Nanobody swaps against a Pseudoalteromonas Hpt domain protein

The starting design is a nanobody that rests its CDR1 and CDR3 loops against a largely helical surface of an Hpt domain protein from Pseudoalteromonas.

Target sequence: MFNQTTVKQLEADVGKDVLGQLFAVFKSEATKLTEQIMAVTTLDNDAVRFSHSLKSCARSYGADQLGALAETLEAHAKNNDTAFFAERALLPEIHSATMAAIPIS

Starting nanobody: QVQLQESGGGLVQAGGSLRLSCAASGRTSSIKAMGWFRQAPGKEREFVAAVDWRSGDTYYADSVKGRFTISRDNAKNTVFLQMNSLKPEDTAVYYCAGLAVAYYYDKAELYQYWGKGTQVTVSS

The predicted pose of the binder on its target:
């Protein structure tokens, strides 16, 4: 669920205490962005922004499956492709699995 | 860990200039971006400017764009905020902050390292 190279590099950069703070921030941000994406009713700039934000956040912490879904949603939103609404149905499950797998340091 | 120390604050007349400095020490390799936030009495802490440490890209709040310039000296782990055309509304405590995971620059809750702040007072 998490890219271990990314997690190890974060820990080496910031230490265990700050790493815990980082993952608490990640959890809060990823959850907020998931809720925002699930609330989208039109494929406007917000749909693109929320999806891009989730992609960037997820990949920065090594949550590559969540990042890959967010990248797909960003592409659909940019192209005004209603497949966005079908594909986002995967988001609650992938988000929940990602939150459960957050590394404990 | 990381320590951030601001300097350069003070009292200045409207229309004047100040240059703030922030020196980083300790585990500075963890810093991916540095920024400035400010807080006036009774107000929430507000984004001012940030610089990405690798790319050198800069970001500014609309209220300061064109008047303030953020820059860095990577050799000294130091960031600067040149503040020109100062207004009384720029009066605040200015905080230097360090970002360990850089994907957004203007959200205070994402920053891990904070200085103690330096007072800037702009008189009319």
């Amino acid at each position: 669920m998490f890219n271990q190279t990314t997690v190890k590099q974060l820990e080496a950069d910031v230490g265990k205490d700050v790493l815990g703070q980082l993952f608490a921030v990640f959890k809060s941000e990823a959850t907020k962005l998931t809720e925002q994406i699930m609330a989208v009713t039109t494929l406007d700039n917000d749909a693109v922004r929320f999806s891009h934000s989730l992609k960037s956040c997820a990949r920065s912490y090594g949550a590559d499956q969540l990042g890959a879904l967010a990248e797909t949603l960003e592409a659909h939103a940019k192209n005004n492709d209603t497949a966005f609404f079908a594909e986002r149905a995967l988001l609650p499950e992938i988000h929940s699995a990602t939150m459960a797998a957050i590394p404990i340091s | 860990q990381v320590q951030l120390q601001e300097s350069g604050g003070g009292l200045v007349q409207a229309g004047g200039s100040l240059r703030l400095s922030c020196a980083a020490s300790g585990r500075t390799s963890s810093i991916k971006a540095m920024g400035w936030f400010r807080q006036a009495p009774g107000k929430e802490r507000e984004f001012v400017a940030a610089v990405d440490w690798r790319s050198g890209d800069t970001y500014y709040a609309d209220s300061v764009k064109g008047r303030f310039t953020i820059s860095r000296d990577n050799a000294k782990n130091t960031v600067f905020l040149q503040m020109n055309s100062l207004k009384p509304e720029d009066t605040a405590v200015y905080y230097c902050a360090g970002l360990a995971v850089a994907y957004y620059y203007d959200k205070a809750e994402l920053y891990q390292y904070w200085g103690k702040g330096t007072q800037v007072t702009v008189s009319s």

Residues are numbered sequentially along each chain, not by an antibody scheme. In CDR1, Arg27 and Ser30 lie against target Asp13 and Val14, and the binder's Lys32 forms a salt bridge with that aspartate. In CDR3, Ala100, Val101 and Gln112 gather around target Leu22, while Tyr103 meets target Ser56 and Cys57 and Tyr104 hydrogen-bonds to target Ser53. Target Glu29 touches binder Leu110, pairs with binder Lys107 and sits near the like charge of binder Glu109.

Every structure and binding outcome here is predicted, and none is measured. Each design is compared with the baseline, the best design up to that point.

1. Problem: What does the CDR3 swap Tyr113His do to the starting design?

Solution: The modelled interaction gets much weaker, and the swap is dropped. Tyr113 only grazes target Val14 and Val18, yet with histidine the nanobody has no reliable pose. Such light contacts do not explain the loss; the tyrosine may help support the loop.

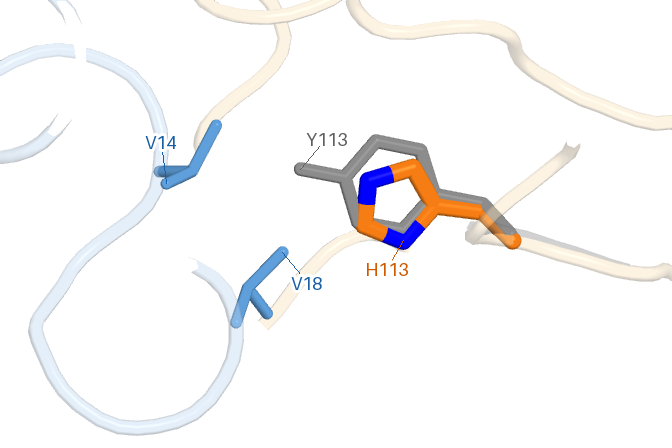
Tyr113His is laid onto the baseline pose, with the old side chain gray, the new one orange and target Val14 and Val18 blue. Throughout, dashed lines are the polar contacts of just the one model drawn; the text goes by what most predictions agree on, which may be fewer bonds.

2. Problem: How does Tyr103Trp, in CDR3, compare with the baseline?

Solution: Predicted affinity is about level, so the baseline stays. The larger ring keeps target Ser56 and Cys57 and also reaches Glu29, Leu33 and Ser53. However, binder Arg27 and Tyr104 lose their packing against target Val14 and Ser53, respectively, which may cancel the gain.

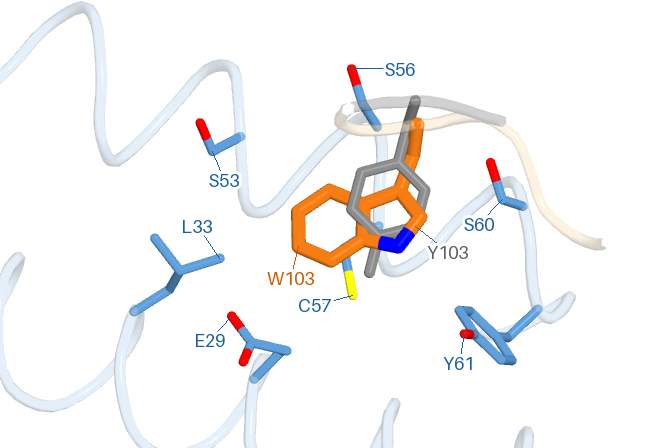
Tyr103Trp is shown among target Glu29, Leu33, Ser53, Ser56 and Cys57.

3. Problem: What follows from Lys32Phe/Val101Ile/Leu110Val, spanning CDR1 and CDR3?

Solution: By the model, this design is far less likely to bind, and it cannot be placed with confidence. Phenylalanine cannot keep the salt bridge to target Asp13, while the other swaps reshape side chains that touch target Leu22, Tyr61 and Glu29. Their separate effects are unknown, and none is kept.

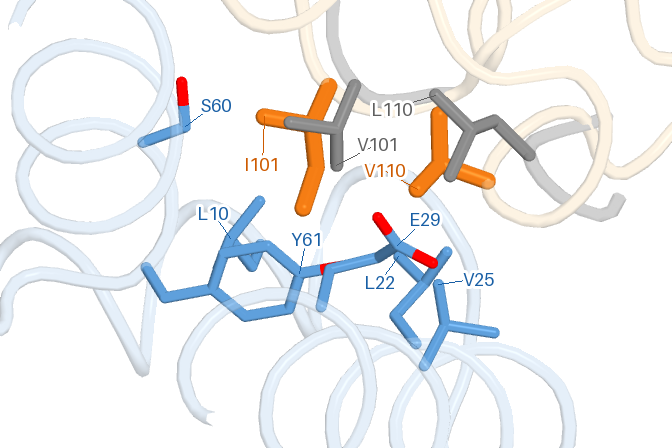
Val101Ile/Leu110Val appears beside target Leu22, Glu29 and Tyr61.

4. Problem: Arg27Thr/Val101Trp/Glu109Gln alters the same two loops. How does it fare?

Solution: Predicted affinity falls steeply, with no dependable pose, so the baseline holds. Glutamine removes a like charge near target Glu29, but threonine shortens the reach toward target Asp13 and Val14, and tryptophan may crowd target Leu22 and Tyr61. No single swap can be blamed.

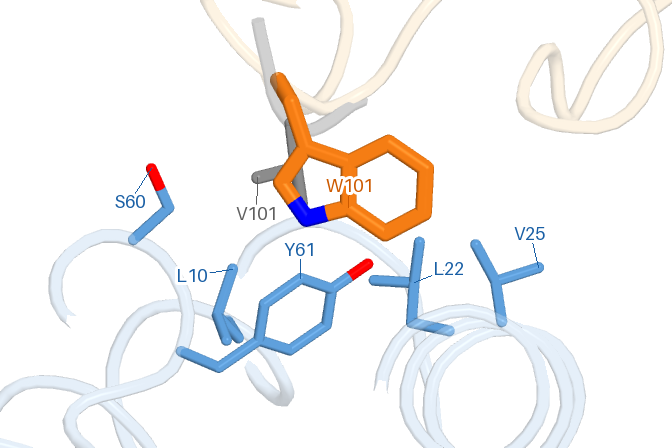
Val101Trp is overlaid on the baseline pose near target Leu22, Ser60 and Tyr61.

5. Problem: What is the effect of Lys32His alone in the binder's CDR1?

Solution: The model makes binding much less likely and finds no convincing pose, so lysine stays. Histidine is shorter and mostly uncharged at neutral pH, which suggests that the lysine's salt bridge to target Asp13 is an important anchor.

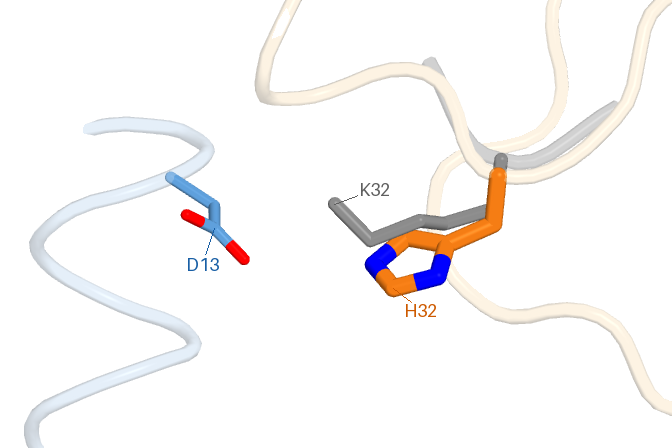
Lys32His is drawn with target Asp13.

6. Problem: Ser29Ile/Tyr103Trp pairs a CDR1 swap with a CDR3 swap. What results?

Solution: Predicted affinity rises, and this becomes the baseline. Ser29 has no steady contact, whereas isoleucine brushes target Asp13. Trp103 adds target Glu29, Ser53 and Ser60 to the tyrosine's contacts, although binder Tyr104 loses its packing against Ser53. Since tryptophan alone changes little in design 2, Ile29 appears to matter, by itself or together with it.

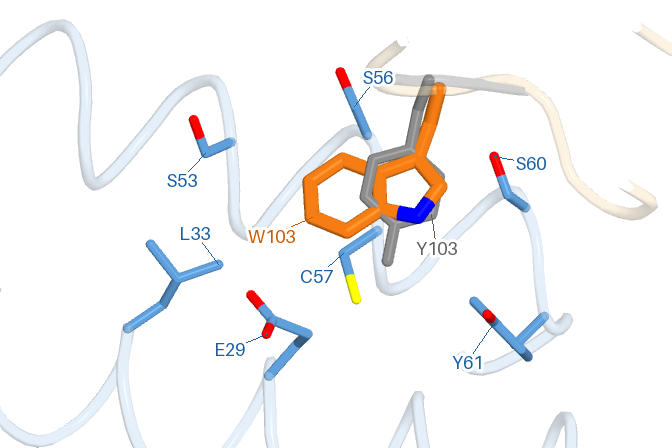
Tyr103Trp faces target Glu29, Ser53, Ser56, Cys57 and Ser60.

7. Problem: How does this baseline respond to Ala100Phe/Val101Trp/Glu109Pro in CDR3?

Solution: The modelled interaction weakens sharply, no trustworthy pose emerges, and the swaps are discarded. Ala100 and Val101 both sit against target Leu22, where two large rings may not fit. Proline removes the like charge near target Glu29 but could also distort the loop.

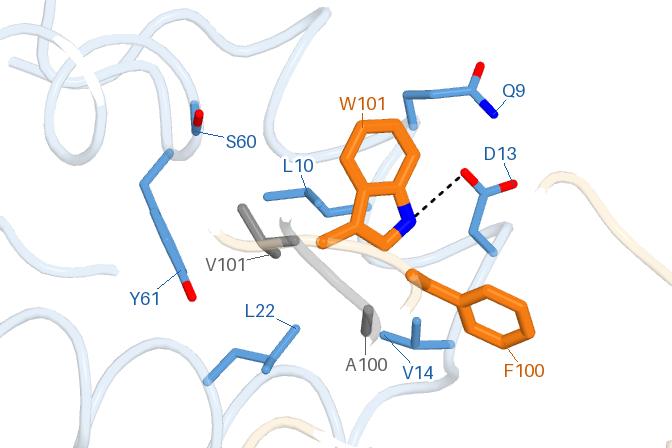
Ala100Phe/Val101Trp is shown near target Leu10, Val14, Leu22 and Tyr61.

8. Problem: What happens with Ser30Pro/Tyr104Phe/Lys107Val, across CDR1 and CDR3?

Solution: Binding becomes far less likely by the model, and the baseline stands. The swaps put a rigid proline beside target Val14, remove a hydroxyl near target Ser53 and take away the charge that pairs with target Glu29. With three changes and no reliable pose, the cause stays open.

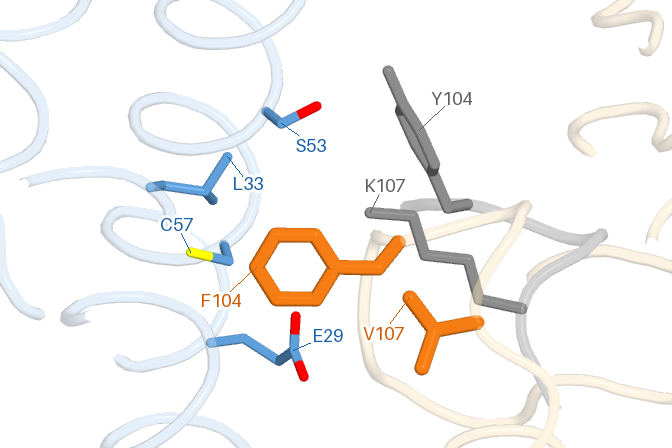
Tyr104Phe/Lys107Val appears with target Glu29, Leu33, Ser53 and Cys57.

9. Problem: Where does Lys107Ser/Ala108Thr, at adjacent CDR3 positions, leave the design?

Solution: Predicted affinity drops a long way, the pose is uncertain, and neither swap is kept. Ala108 has no steady target contact, whereas Lys107 bridges to target Glu29. Losing that charge is a plausible cause, though threonine may contribute.

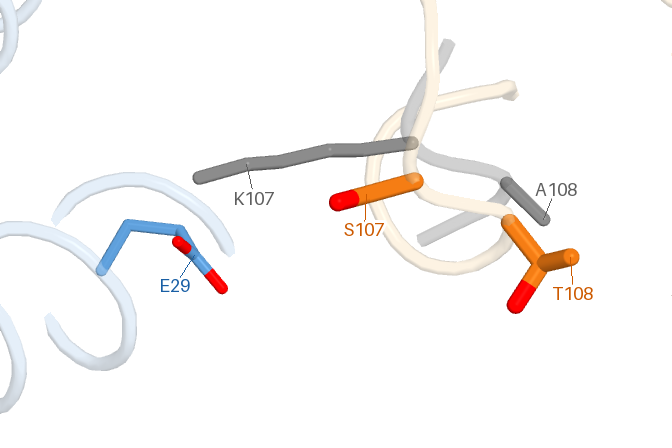
Lys107Ser/Ala108Thr is drawn beside target Glu29.

10. Problem: What does Ser30Ala do in CDR1?

Solution: The modelled interaction gets stronger, and Ala30 joins the baseline. Both side chains rest against target Val14, so the contacts alone do not explain the gain. A small side chain without a hydroxyl may better suit that nonpolar neighbor.

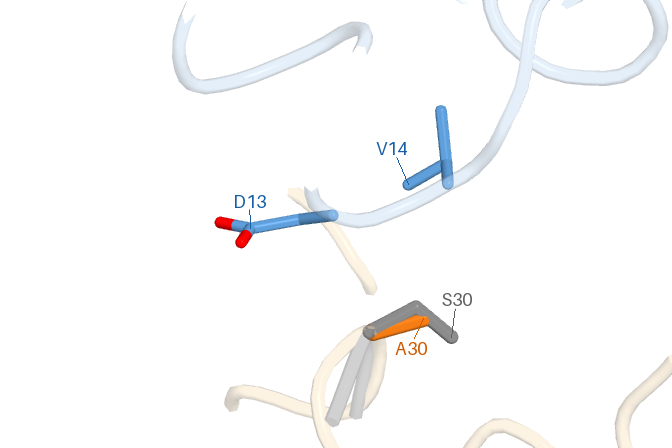
Ser30Ala sits beside target Asp13 and Val14.

11. Problem: How does the CDR3 pair Leu110Arg/Tyr113Asn fare?

Solution: Predicted affinity falls heavily, leaving no credible pose and the baseline unchanged. Arginine could in principle pair with target Glu29, which Leu110 touches. However, the design also gives up the tyrosine near target Val14 and Val18, a position that design 1 shows to be sensitive.

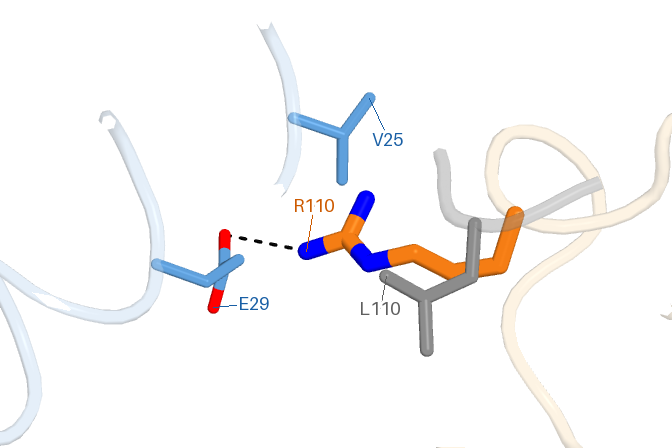
Leu110Arg is shown with target Val25 and Glu29.

12. Problem: What comes of Ile29His/Ala30His/Glu109Trp, in CDR1 and CDR3?

Solution: The model rates it much less likely to bind and cannot settle on a pose, so it is set aside. Polar rings replace the nonpolar groups lying against target Asp13 and Val14, and a bulky ring replaces the charge near target Glu29. Poor fit at either site could be responsible.

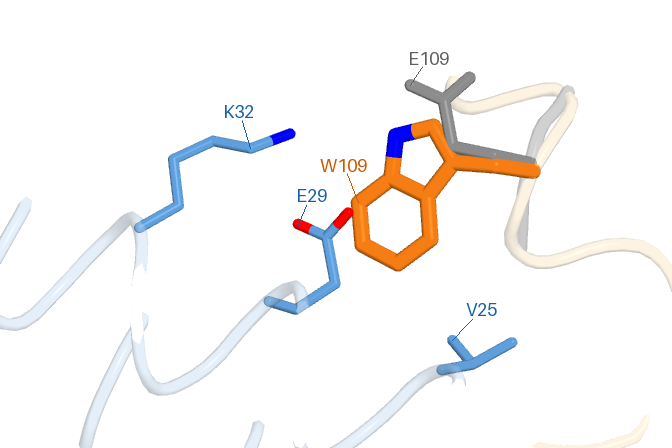
Glu109Trp is laid onto the baseline pose near target Val25, Glu29 and Lys32.

13. Problem: How does Val101Leu/Trp103Tyr/Lys107Ile, all within CDR3, compare?

Solution: The modelled interaction is far weaker, and the baseline remains. Leu101 adds target Leu10, and binder Tyr104 regains target Ser53. Tyr103 picks up target Tyr61 but gives up Glu29, Leu33 and Ser53, while Ile107 makes no steady contact in place of the salt bridge. The retreat from target Glu29 may outweigh the new packing.

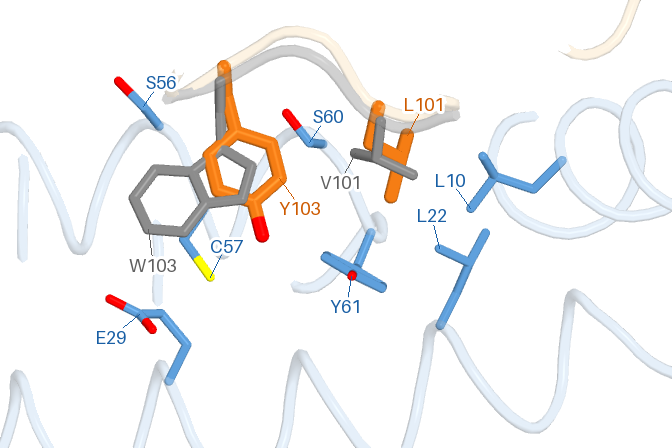
Val101Leu/Trp103Tyr appears among target Leu10, Leu22, Glu29, Cys57 and Tyr61.

14. Problem: What is the outcome of Val101Ile/Tyr113Arg in CDR3?

Solution: A large fall in predicted affinity rules it out, and no firm pose is found. Isoleucine adds bulk where valine meets target Leu22, Ser60 and Tyr61, and arginine brings charge near nonpolar target Val14 and Val18. Either could be at fault.

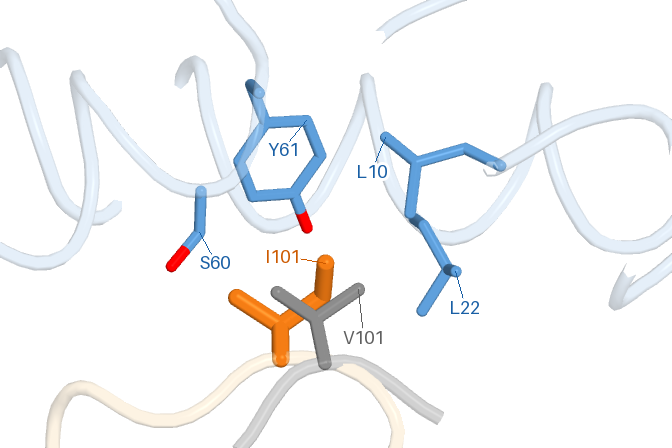
Val101Ile is drawn with target Leu10, Leu22, Ser60 and Tyr61.

15. Problem: What does the CDR3 swap Lys107His do alone?

Solution: The nanobody is far less likely to bind, by the model, so lysine is retained. Lys107 pairs with target Glu29 despite lying near the target's positive Lys32, whereas histidine makes no steady contact. Binder Trp103 also loses target Leu33, Ser53 and Ser60, suggesting that the salt bridge helps seat the loop in this baseline.

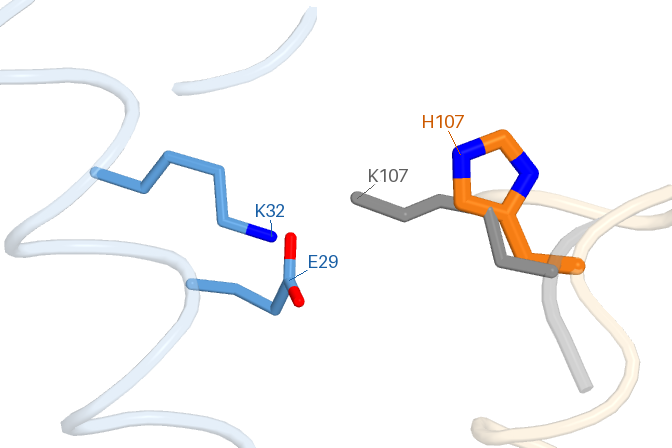
Lys107His is shown near target Glu29 and Lys32.

16. Problem: How does Tyr104Ala/Glu109Asn/Gln112Ile in CDR3 turn out?

Solution: Predicted affinity rises, and all three swaps enter the baseline. Asn109 replaces a like charge near target Glu29 with a hydrogen bond to it. Ile112 keeps target Leu22 and trades Val18 for Gln21, while position 104 has no steady contact before or after. Binder Lys107 loses its salt bridge, so Asn109 may take over as the partner of Glu29, though no swap can be credited alone.

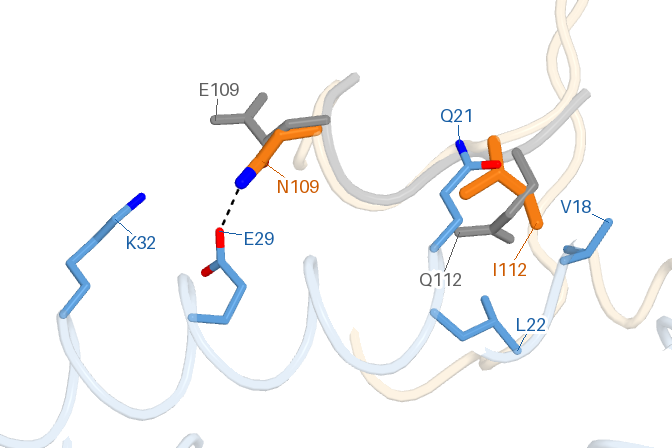
Glu109Asn/Gln112Ile appears beside target Val18, Gln21, Leu22 and Glu29.

17. Problem: What follows from Arg27Leu/Ile29Phe/Leu110Trp, across CDR1 and CDR3?

Solution: The modelled interaction gets much weaker, with no reliable placement, and the swaps are rejected. Leucine's side chain cannot reproduce the hydrogen bonds from Arg27 to the backbone of target Ala12 and Asp13. The new rings may also crowd target Asp13 and Glu29, where Ile29 and Leu110 rest.

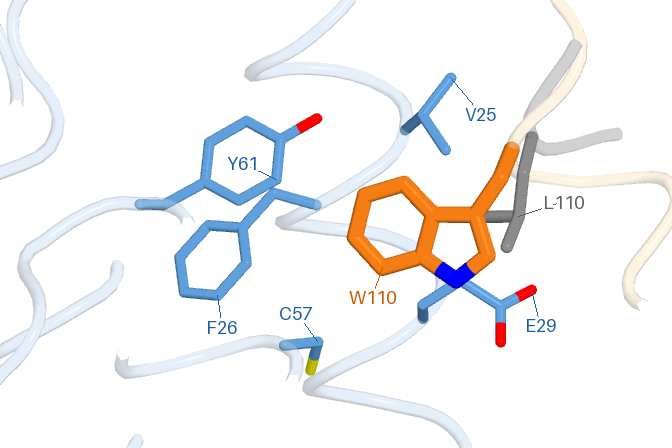
Leu110Trp is shown among target Val25, Phe26, Glu29, Cys57 and Tyr61.

The best design overall is design 16, which carries Ser29Ile/Ser30Ala/Tyr103Trp/Tyr104Ala/Glu109Asn/Gln112Ile. Its predicted affinity is far above that of the start, and its interface is modelled with confidence.

Final nanobody: QVQLQESGGGLVQAGGSLRLSCAASGRTIAIKAMGWFRQAPGKEREFVAAVDWRSGDTYYADSVKGRFTISRDNAKNTVFLQMNSLKPEDTAVYYCAGLAVAWAYDKANLYIYWGKGTQVTVSS

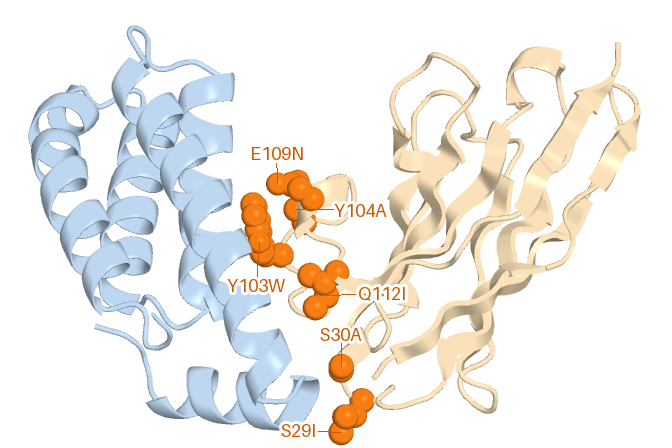
The whole final complex shows the target in pale blue, the binder in pale orange and the side chains that differ from the start as orange spheres.

Around target Asp13 and Val14, the predictions favor a CDR1 with Lys32 for the salt bridge, Arg27 for hydrogen bonds to the target backbone, a nonpolar Ile29 and a small Ala30. Around target Leu22, they favor aliphatic side chains in CDR3: Ala100, Val101 and Ile112. Binder Trp103 covers target Glu29, Leu33 and the helix face from Ser53 to Ser60, although it brings no predicted gain alone. Target Glu29, flanked by binder Leu110, appears to want a polar partner, either Lys107 or, in the best design, a neutral Asn109.

The predictions most clearly disfavor histidine in place of binder Lys32, Lys107 or Tyr113, and every design that replaces one of those residues fares much worse. They also lean against larger side chains at binder positions 30, 100, 101 and 110, though that evidence comes only from combined swaps.